The binder covered a largely hydrophobic patch on a GIY-YIG nuclease family protein from Vibrio, formed by two helices and bordered by a tyrosine-rich loop and several basic side chains. The starting design, an 88-residue minibinder, met this surface with its first and fourth helices.

Target: MIEVFKISKLSEARAIKCLPYDEYTYPYPIRLTCILQCTTNPNLIKVGRSYDLYERVKTINRQTQKWANLSFELKYVIRSNPVLENAFKLELRNNKHPLNSKIDGSEELYDISGYAWKRLSTLVRKVVSIQQHT

Starting binder: GTRKLLNEIIIILNNIAKALYDDNQEAIRKNADALEAALDELEKDPDPKVQKAVAVGRQIVKDLREGKYGDVPELIVILNVLAAQLLQ

Predicted structure:
């Protein structure tokens, strides 16, 4: 089952869990895809996955604040198989933003200035719309 | 049956996303062919929701074969959601 959670504060992420994996029913484990946005630059986002989003976001922010003077806040969590994450990364593949290699997840950071954010936000809205109409 | 075909389609969609990310033309072609074969069997299920999924899948195959990749990530998201909902 694919579910989209819009996050207003990080503590909400504690309640969002992966679903049990049944290899006879599903081809892939259900995971949590997360979309984080930089607090001081709305054009910088991270797309990643985790089993423990609360601790992952805290770790990300500790590192990005220390090495890059950046902070990120969790905006969306999407419970899905890995196809969704790979589709988002595919959409954003030409918008990768380089960071110092000492920062965890630096390869998952994207600069969405220009039209890339419009297409990504459209994908999120379509996921939400399909869930509401079925 | 339909459930097995939907699971196969989800696997094929993941392969297409990876092949496009890597610009692997052979993998793109092979997975477009695999998707078409799965859709040909899935189309036999008359459920309107299944037929909608088939239509989206056919557009993916067409776009891949024409080398028009711009909308393919969006179509993959849509088909993945439709398939996941049908598997519930």
């Amino acid at each position: 089952m694919i579910e989209v959670f819009k996050i207003s504060k990080l503590s909400e992420a504690r309640a969002i869990k992966c679903l049990p994996y049944d290899e006879y029913t599903y081809p892939y484990p259900i995971r949590l895809t997360c979309i984080l946005q930089c607090t001081t630059n709305p054009n910088l986002i991270k797309v990643g996955r985790s089993y423990d989003l609360y601790e992952r976001v805290k770790t990300i922010n500790r590192q990005t604040q220390k090495w890059a003077n950046l902070s990120f806040e969790l905006k969306y969590v999407i419970r899905s198989n890995p196809v969704l994450e790979n589709a988002f990364k595919l959409e954003l593949r030409n918008n990768k933003h380089p960071l110092n290699s000492k920062i965890d997840g630096s390869e998952e950071l994207y600069d969405i200035s220009g039209y890339a954010w419009k297409r990504l936000s459209t994908l999120v809205r379509k996921v939400v719309s399909i869930q509401q109409h079925t | 049956g339909t459930r097995k075909l939907l699971n196969e389609i989800i696997i094929i969609l993941n392969n297409i996303a990876k092949a496009l990310y890597d610009d692997n033309q052979e993998a793109i072609r092979k997975n477009a062919d695999a998707l078409e074969a799965a859709l040909d069997e899935l189309e036999k299920d008359p459920d309107p929701k299944v037929q909608k999924a088939v239509a989206v899948g056919r557009q993916i195959v067409k776009d891949l074969r024409e080398g028009k990749y711009g909308d393919v990530p969006e179509l993959i998201v849509i088909l993945n959601v439709l398939a996941a909902q049908l598997l519930q």

Nothing here was measured: the structures were predicted, and each effect on binding was a computed judgement of the modelled interface. Every trial was built on, and compared with, the current lead.

Trial 1, E74W+N80R, changed two fourth-helix residues. Glu74 had formed a salt bridge with target Lys126, and Asn80 a hydrogen bond with target Asn81. Computed binding fell sharply. The variant could not be placed reliably; perhaps the bulkier side chains did not fit where these polar pairs had been.

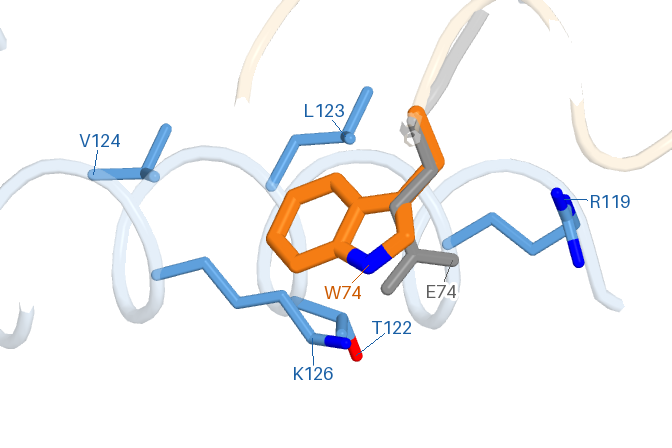
E74W overlaid on the earlier pose near target Leu123 and Lys126, with the old side chain gray, the new one orange and target residues blue. Only one of the repeated predictions is pictured each time, with dashes for its possible hydrogen bonds; a bond that most other predictions lack is treated as absent in the text.

Trial 2 made L82E+Q85I further along that helix. Leu82 had grazed target Ile130, while Gln85 hydrogen-bonded to its backbone. Predicted affinity hardly moved, and the lead stayed. Ile85 lay against target Ile130, Gln131 and Thr134, possibly replacing the hydrogen bond with nonpolar contact.

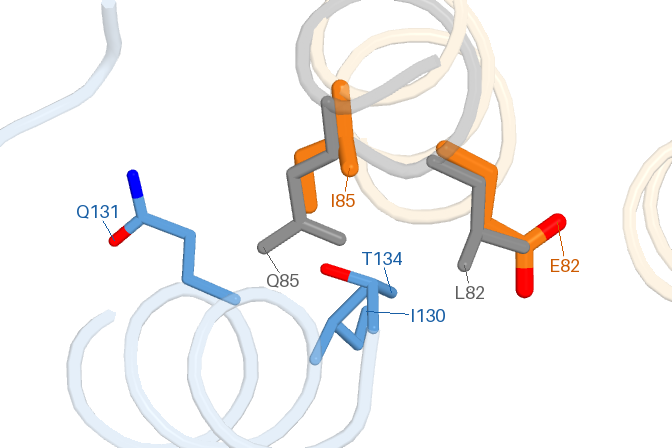
L82E+Q85I beside target Ile130, Gln131 and Thr134.

In trial 3, I11F+L13Y+N80F, aromatic rings replaced Ile11, which had rested on target Pro27 and Tyr28, and Leu13 and Asn80, both near target Val83. The modelled interface deteriorated severely. No dependable pose emerged, which suggested crowding without identifying the ring responsible.

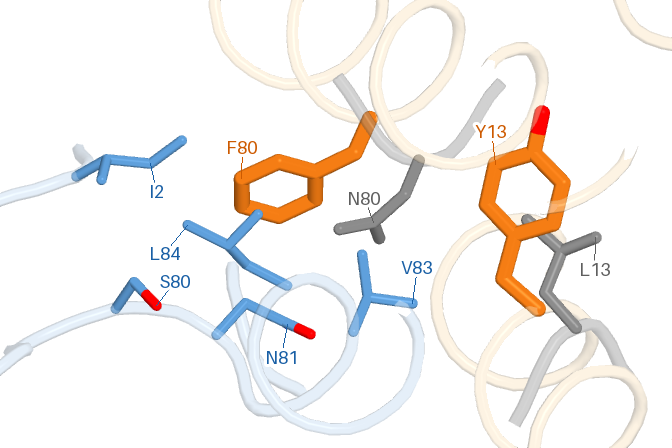
L13Y+N80F near target Asn81, Val83 and Leu84.

Trial 4 was Y21L+I76R+Q88V. Tyr21 had covered target Lys89, Leu90 and Arg93, Ile76 had touched target Ala87, and the terminal Gln88 target Met1. This variant was predicted to bind much more weakly. Its placement was uncertain, but putting a charge against a nonpolar alanine was one plausible cost.

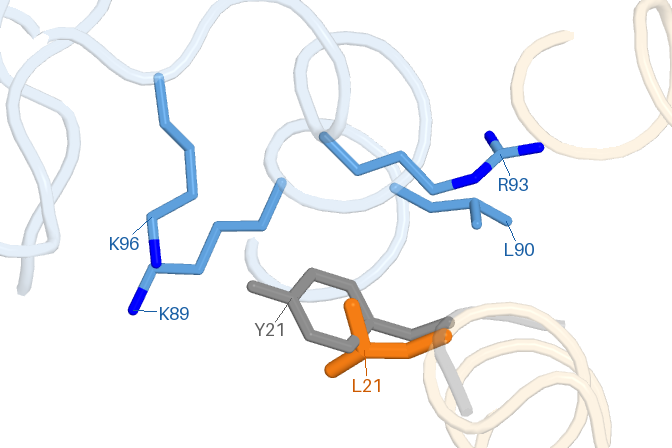
Y21L overlaid on the earlier pose, with target Lys89, Leu90 and Arg93.

Trial 5, D71R+I78V, altered Asp71, which had paired with target Arg119, and Ile78, which lay against target Lys126 and Ile130. Computed binding held level, and neither mutation was kept. Val78 retained both neighbours while Arg71 found no lasting partner, so the salt bridge appeared dispensable.

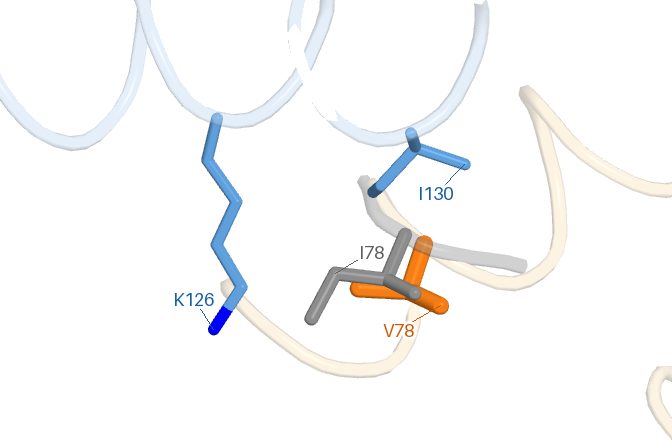
I78V beside target Lys126 and Ile130.

Trial 6, G70E+I78N, changed Ile78 along with Gly70, whose backbone had hydrogen-bonded to target Arg119. Expected affinity was about the same, leaving the lead in place. The backbone bond survived, as it required no particular side chain, and Asn78 gave up target Ile130 at little apparent cost.

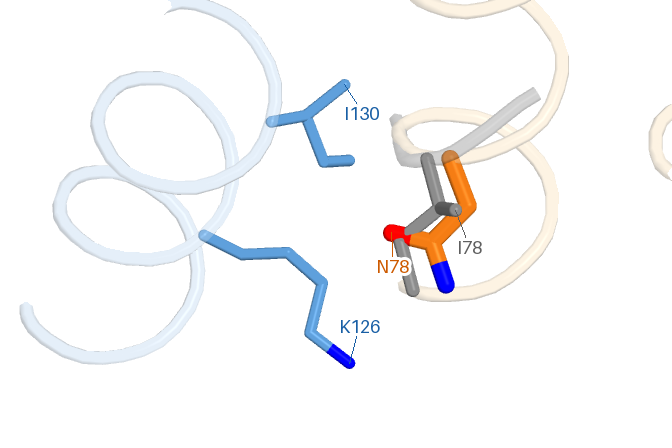
I78N beside target Lys126 and Ile130.

Trial 7 introduced N7H+D71G. Asn7, in the first helix, had bonded to the backbone of target Thr25, and Asp71 to target Arg119. The modelled interface fared much as before, and the pair was set aside. His7 and binder Arg3 both engaged target Tyr24, while the salt bridge vanished; these peripheral changes were either minor or cancelled out.

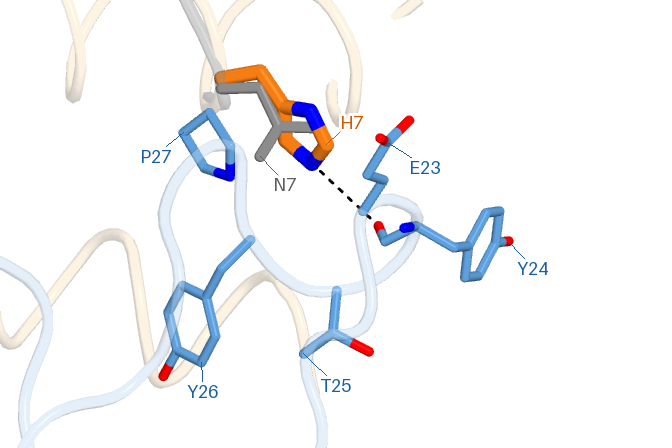
N7H at the target loop from Glu23 to Pro27.

Trial 8, L13F+Y21F, enlarged Leu13, which had skimmed target Val83, and removed the hydroxyl from Tyr21, beside target Leu90 and Arg93. Computed binding went down. Phe13 settled on Val83, but binder Asn14 lost that contact and Phe21 lost Arg93. Either a nudged first helix or the missing hydroxyl could have been responsible.

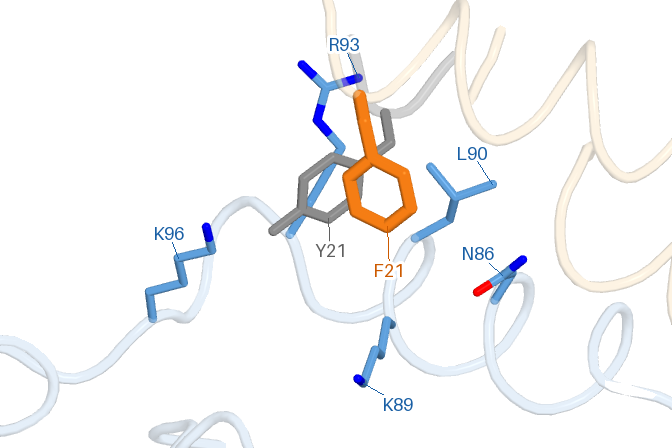
Y21F among target Lys89, Leu90, Arg93 and Lys96.

Trial 9, E74S+I76K+Q88N, replaced the partners of target Lys126, Ala87 and Met1, respectively. The combination was expected to reduce affinity greatly. No trustworthy arrangement was found. As in trial 4, a positive charge at binder position 76 was a suspect, though it was not tested alone.

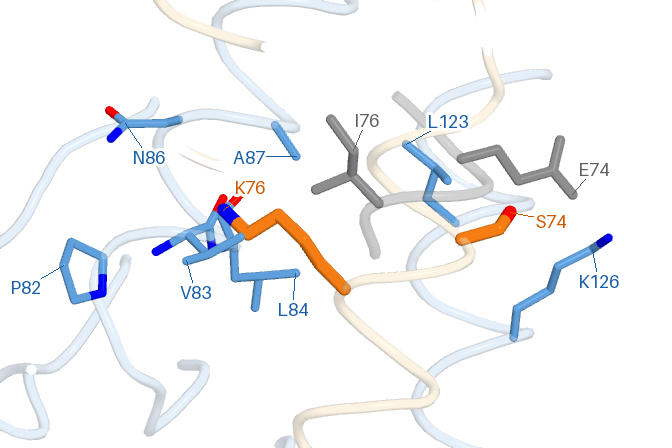
E74S+I76K overlaid on the earlier pose near target Ala87, Leu123 and Lys126.

Trial 10 made N14D+N80D+Q85N. Asn14 had hydrogen-bonded to target Tyr28 and Asn86, Asn80 to target Asn81, and Gln85 to the backbone of target Ile130. Predicted binding was essentially unchanged, as was the lead. Both aspartates preserved the asparagines' bonds, probably because they offered accepting oxygens at the same reach, and Asn85 switched to target Gln131.

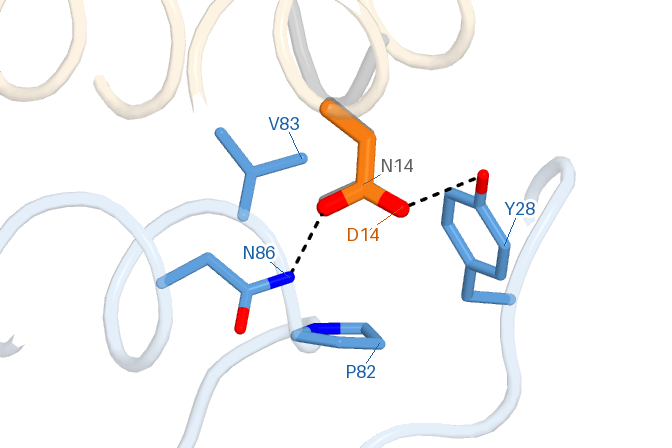
N14D with target Tyr28, Val83 and Asn86.

Trial 11 combined N7R+V81A+Q85R. Asn7 had met target Thr25 and Pro27, Val81 target Ile2, Val127 and Ile130, and Gln85 target Ile130 and Thr134. The modelled interface improved, and this variant became the current lead. Arg7 hydrogen-bonded along the target backbone from Glu23 to Tyr26, Ala81 kept Ile130, and Arg85 lay along target Gln131 and Thr134. Arginine's reach toward backbone carbonyls may have helped, as may reduced bulk at position 81, but the contributions could not be separated.

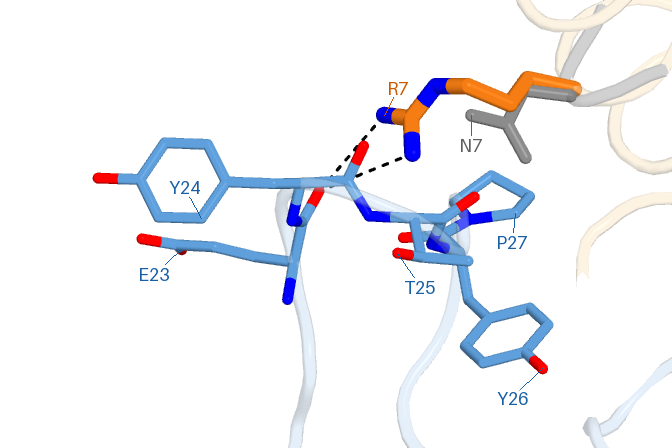
N7R at the target loop from Glu23 to Pro27.

Trial 12, R7I+N80T+L87V, replaced the loop-binding Arg7, Asn80 opposite target Asn81, and Leu87, which now touched target Tyr26. The result was predicted to bind more weakly. Ile7 contacted the loop without hydrogen bonds, Val87 left Tyr26, and Thr80 no longer bonded to Asn81. Threonine was probably too short to stand in for asparagine, although the other losses may have contributed.

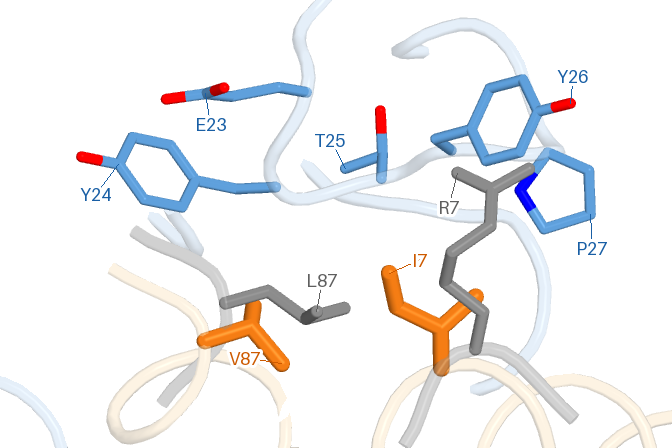
R7I+L87V near target Tyr24, Tyr26 and Pro27.

Trial 13, E74P+N80S+A84P, changed fourth-helix residues that had contacted target Lys126, Asn81 and Ile2, respectively. Computed binding dropped steeply. The salt bridge and the Asn81 hydrogen bond disappeared, and Pro84 met target Tyr26 instead of Ile2. Lacking backbone amide hydrogens, the prolines may also have distorted the helix.

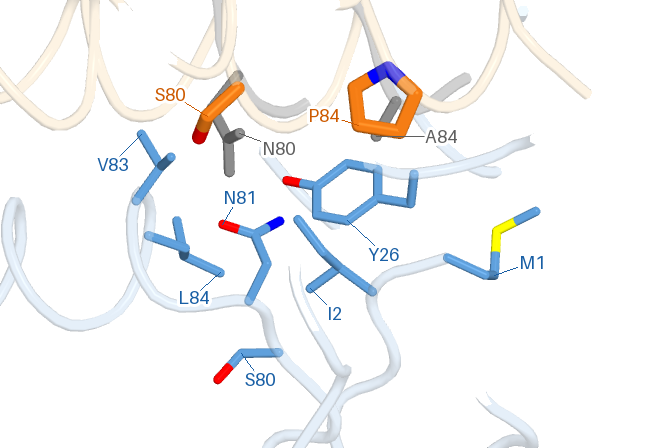
N80S+A84P with target Ile2, Tyr26, Asn81 and Val83.

Trial 14 introduced I10Y+A81W, where Ile10 had rested on target Pro27 and Tyr28, and Ala81 on target Ile130. A large loss of affinity was predicted. Trp81 stayed on Ile130, but Tyr10 moved to target Asn81, Pro82 and Val83, and binder Arg7 lost part of its hold on the loop. The rings seemed too large for the existing fit.

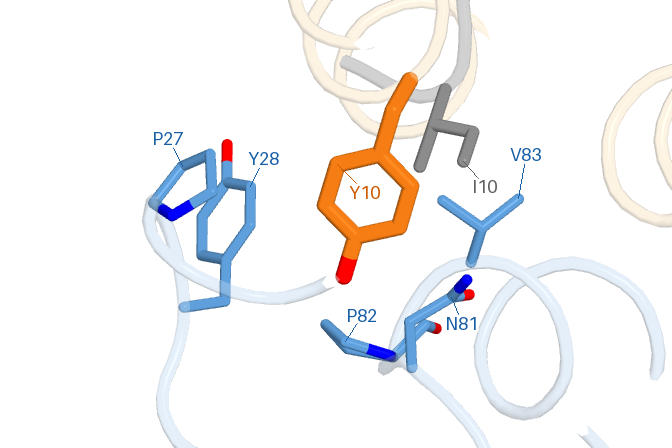
I10Y with target Pro27, Tyr28, Asn81, Pro82 and Val83.

Trial 15, I11F+L13P, altered Ile11, against target Pro27 and Tyr28, and Leu13, at the fringe of target Val83. The modelled interface deteriorated. Phe11 traded Pro27 for Val83, Pro13 had no stable contact, and binder Arg7 lost bonds to the loop. A proline kink or the added bulk may have shifted the first helix.

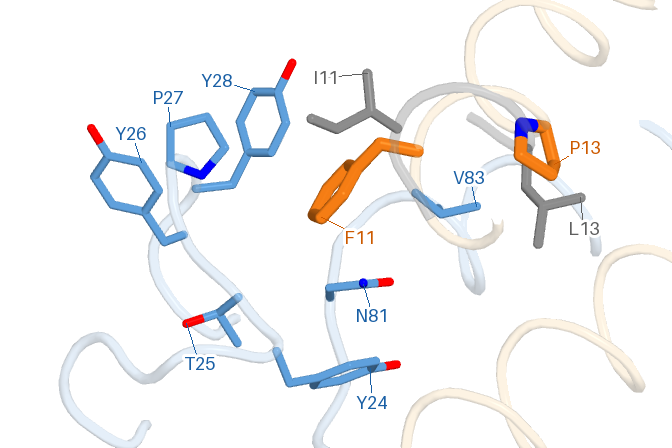
I11F+L13P near target Pro27, Tyr28 and Val83.

Trial 16 was R7K+L82V, affecting Arg7 on the target loop and Leu82 on target Ile130. Computed binding stayed about level, so the lead was retained. Val82 still touched Ile130, and Lys7 bonded only to the backbone of target Tyr24. New bonds from binder Arg85 to the backbone of target Gln131 and Thr134 may have compensated, or the arginine network at position 7 mattered little.

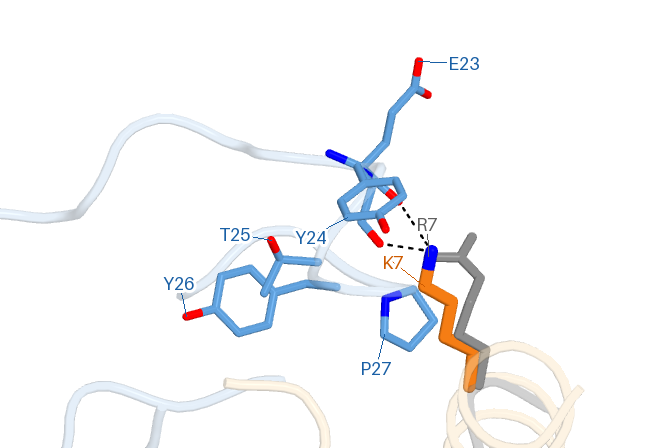
R7K at the target loop from Glu23 to Pro27.

Trial 17 made Y21E+N80V+R85I. Tyr21 had covered target Lys89, Leu90 and Arg93 and hydrogen-bonded to target Lys96; Asn80 had bonded to target Asn81, and Arg85 had touched target Gln131 and Thr134. The variant was predicted to bind far more weakly. Glu21 formed a salt bridge with Lys96 but lost the ring's packing, Val80 could not bond to Asn81, and Ile85 added target Ile130. The new contacts apparently could not offset the losses.

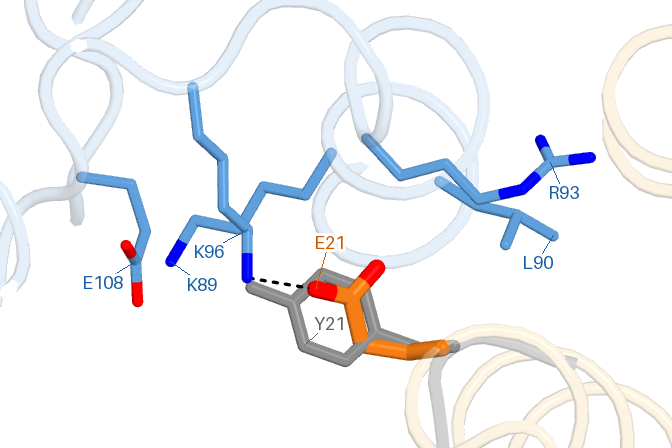
Y21E among target Lys89, Leu90, Arg93 and Lys96.

Trial 18, R7E+L82F, reversed the charge of Arg7, which had bonded along the target loop, and enlarged Leu82 beside target Ile130. Computed binding went up, making this the current lead. Glu7 lay against target Tyr26 and Pro27 without the backbone bonds, while Phe82 spanned target Ile130 and Thr134 and binder Ile78 regained Ile130. Binder Lys49 and Arg85 also gained contacts nearby, as they had without net benefit in trials 12 and 16. Fuller packing around Ile130 was a plausible cause; the contacts did not explain any benefit from glutamate.

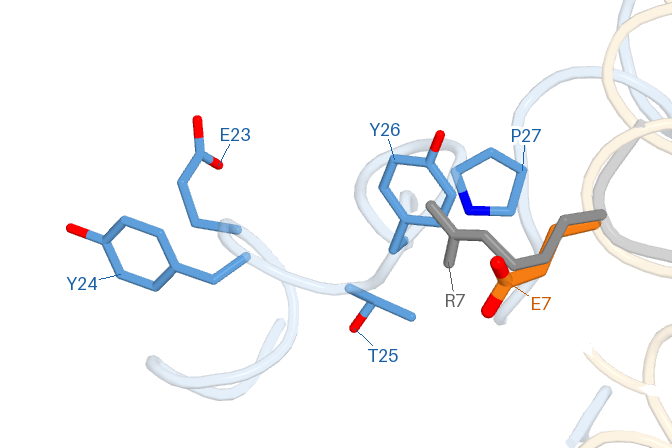
R7E at the target loop from Glu23 to Pro27.

That design, carrying N7E+V81A+L82F+Q85R relative to the start, was the best overall. Its interface was modelled with confidence, and it was predicted to bind far more tightly than the starting binder.

Final binder: GTRKLLEEIIIILNNIAKALYDDNQEAIRKNADALEAALDELEKDPDPKVQKAVAVGRQIVKDLREGKYGDVPELIVILNAFAARLLQ

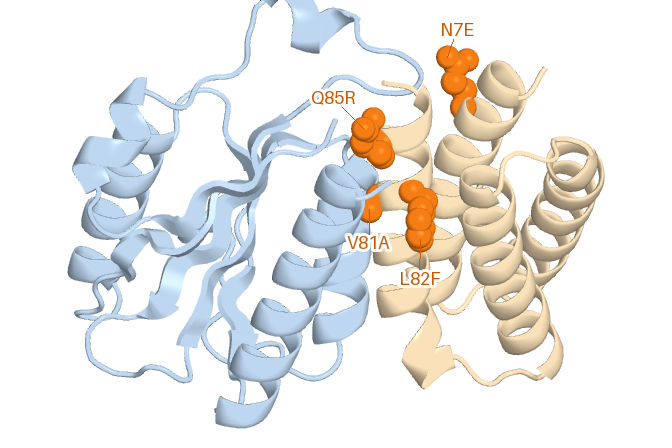
The final complex, with the target pale blue, the binder pale orange and side chains that differ from the start as orange spheres.

Since mutations always came in groups, preferences at single positions remained inferences. On the binder's first helix, the predictions favored isoleucines at 10 and 11 against target Pro27 and Tyr28, asparagine or aspartate at 14 between target Tyr28 and Asn86, and tyrosine at 21 over target Leu90 and Arg93. On the fourth, they favored a nonpolar residue at 76, beside the never-varied Val77, and asparagine or aspartate at 80 to bond with target Asn81. A small residue at 81, a ring at 82 and arginine at 85 suited the target surface from Ile130 to Thr134, while binder positions 7, 70, 71 and 78 tolerated change. The predictions disfavored combinations that put prolines in the contact helices, a positive charge at 76 or aromatic rings at 10, 11, 13 or 81, and those that removed Tyr21 or the hydrogen bond from position 80.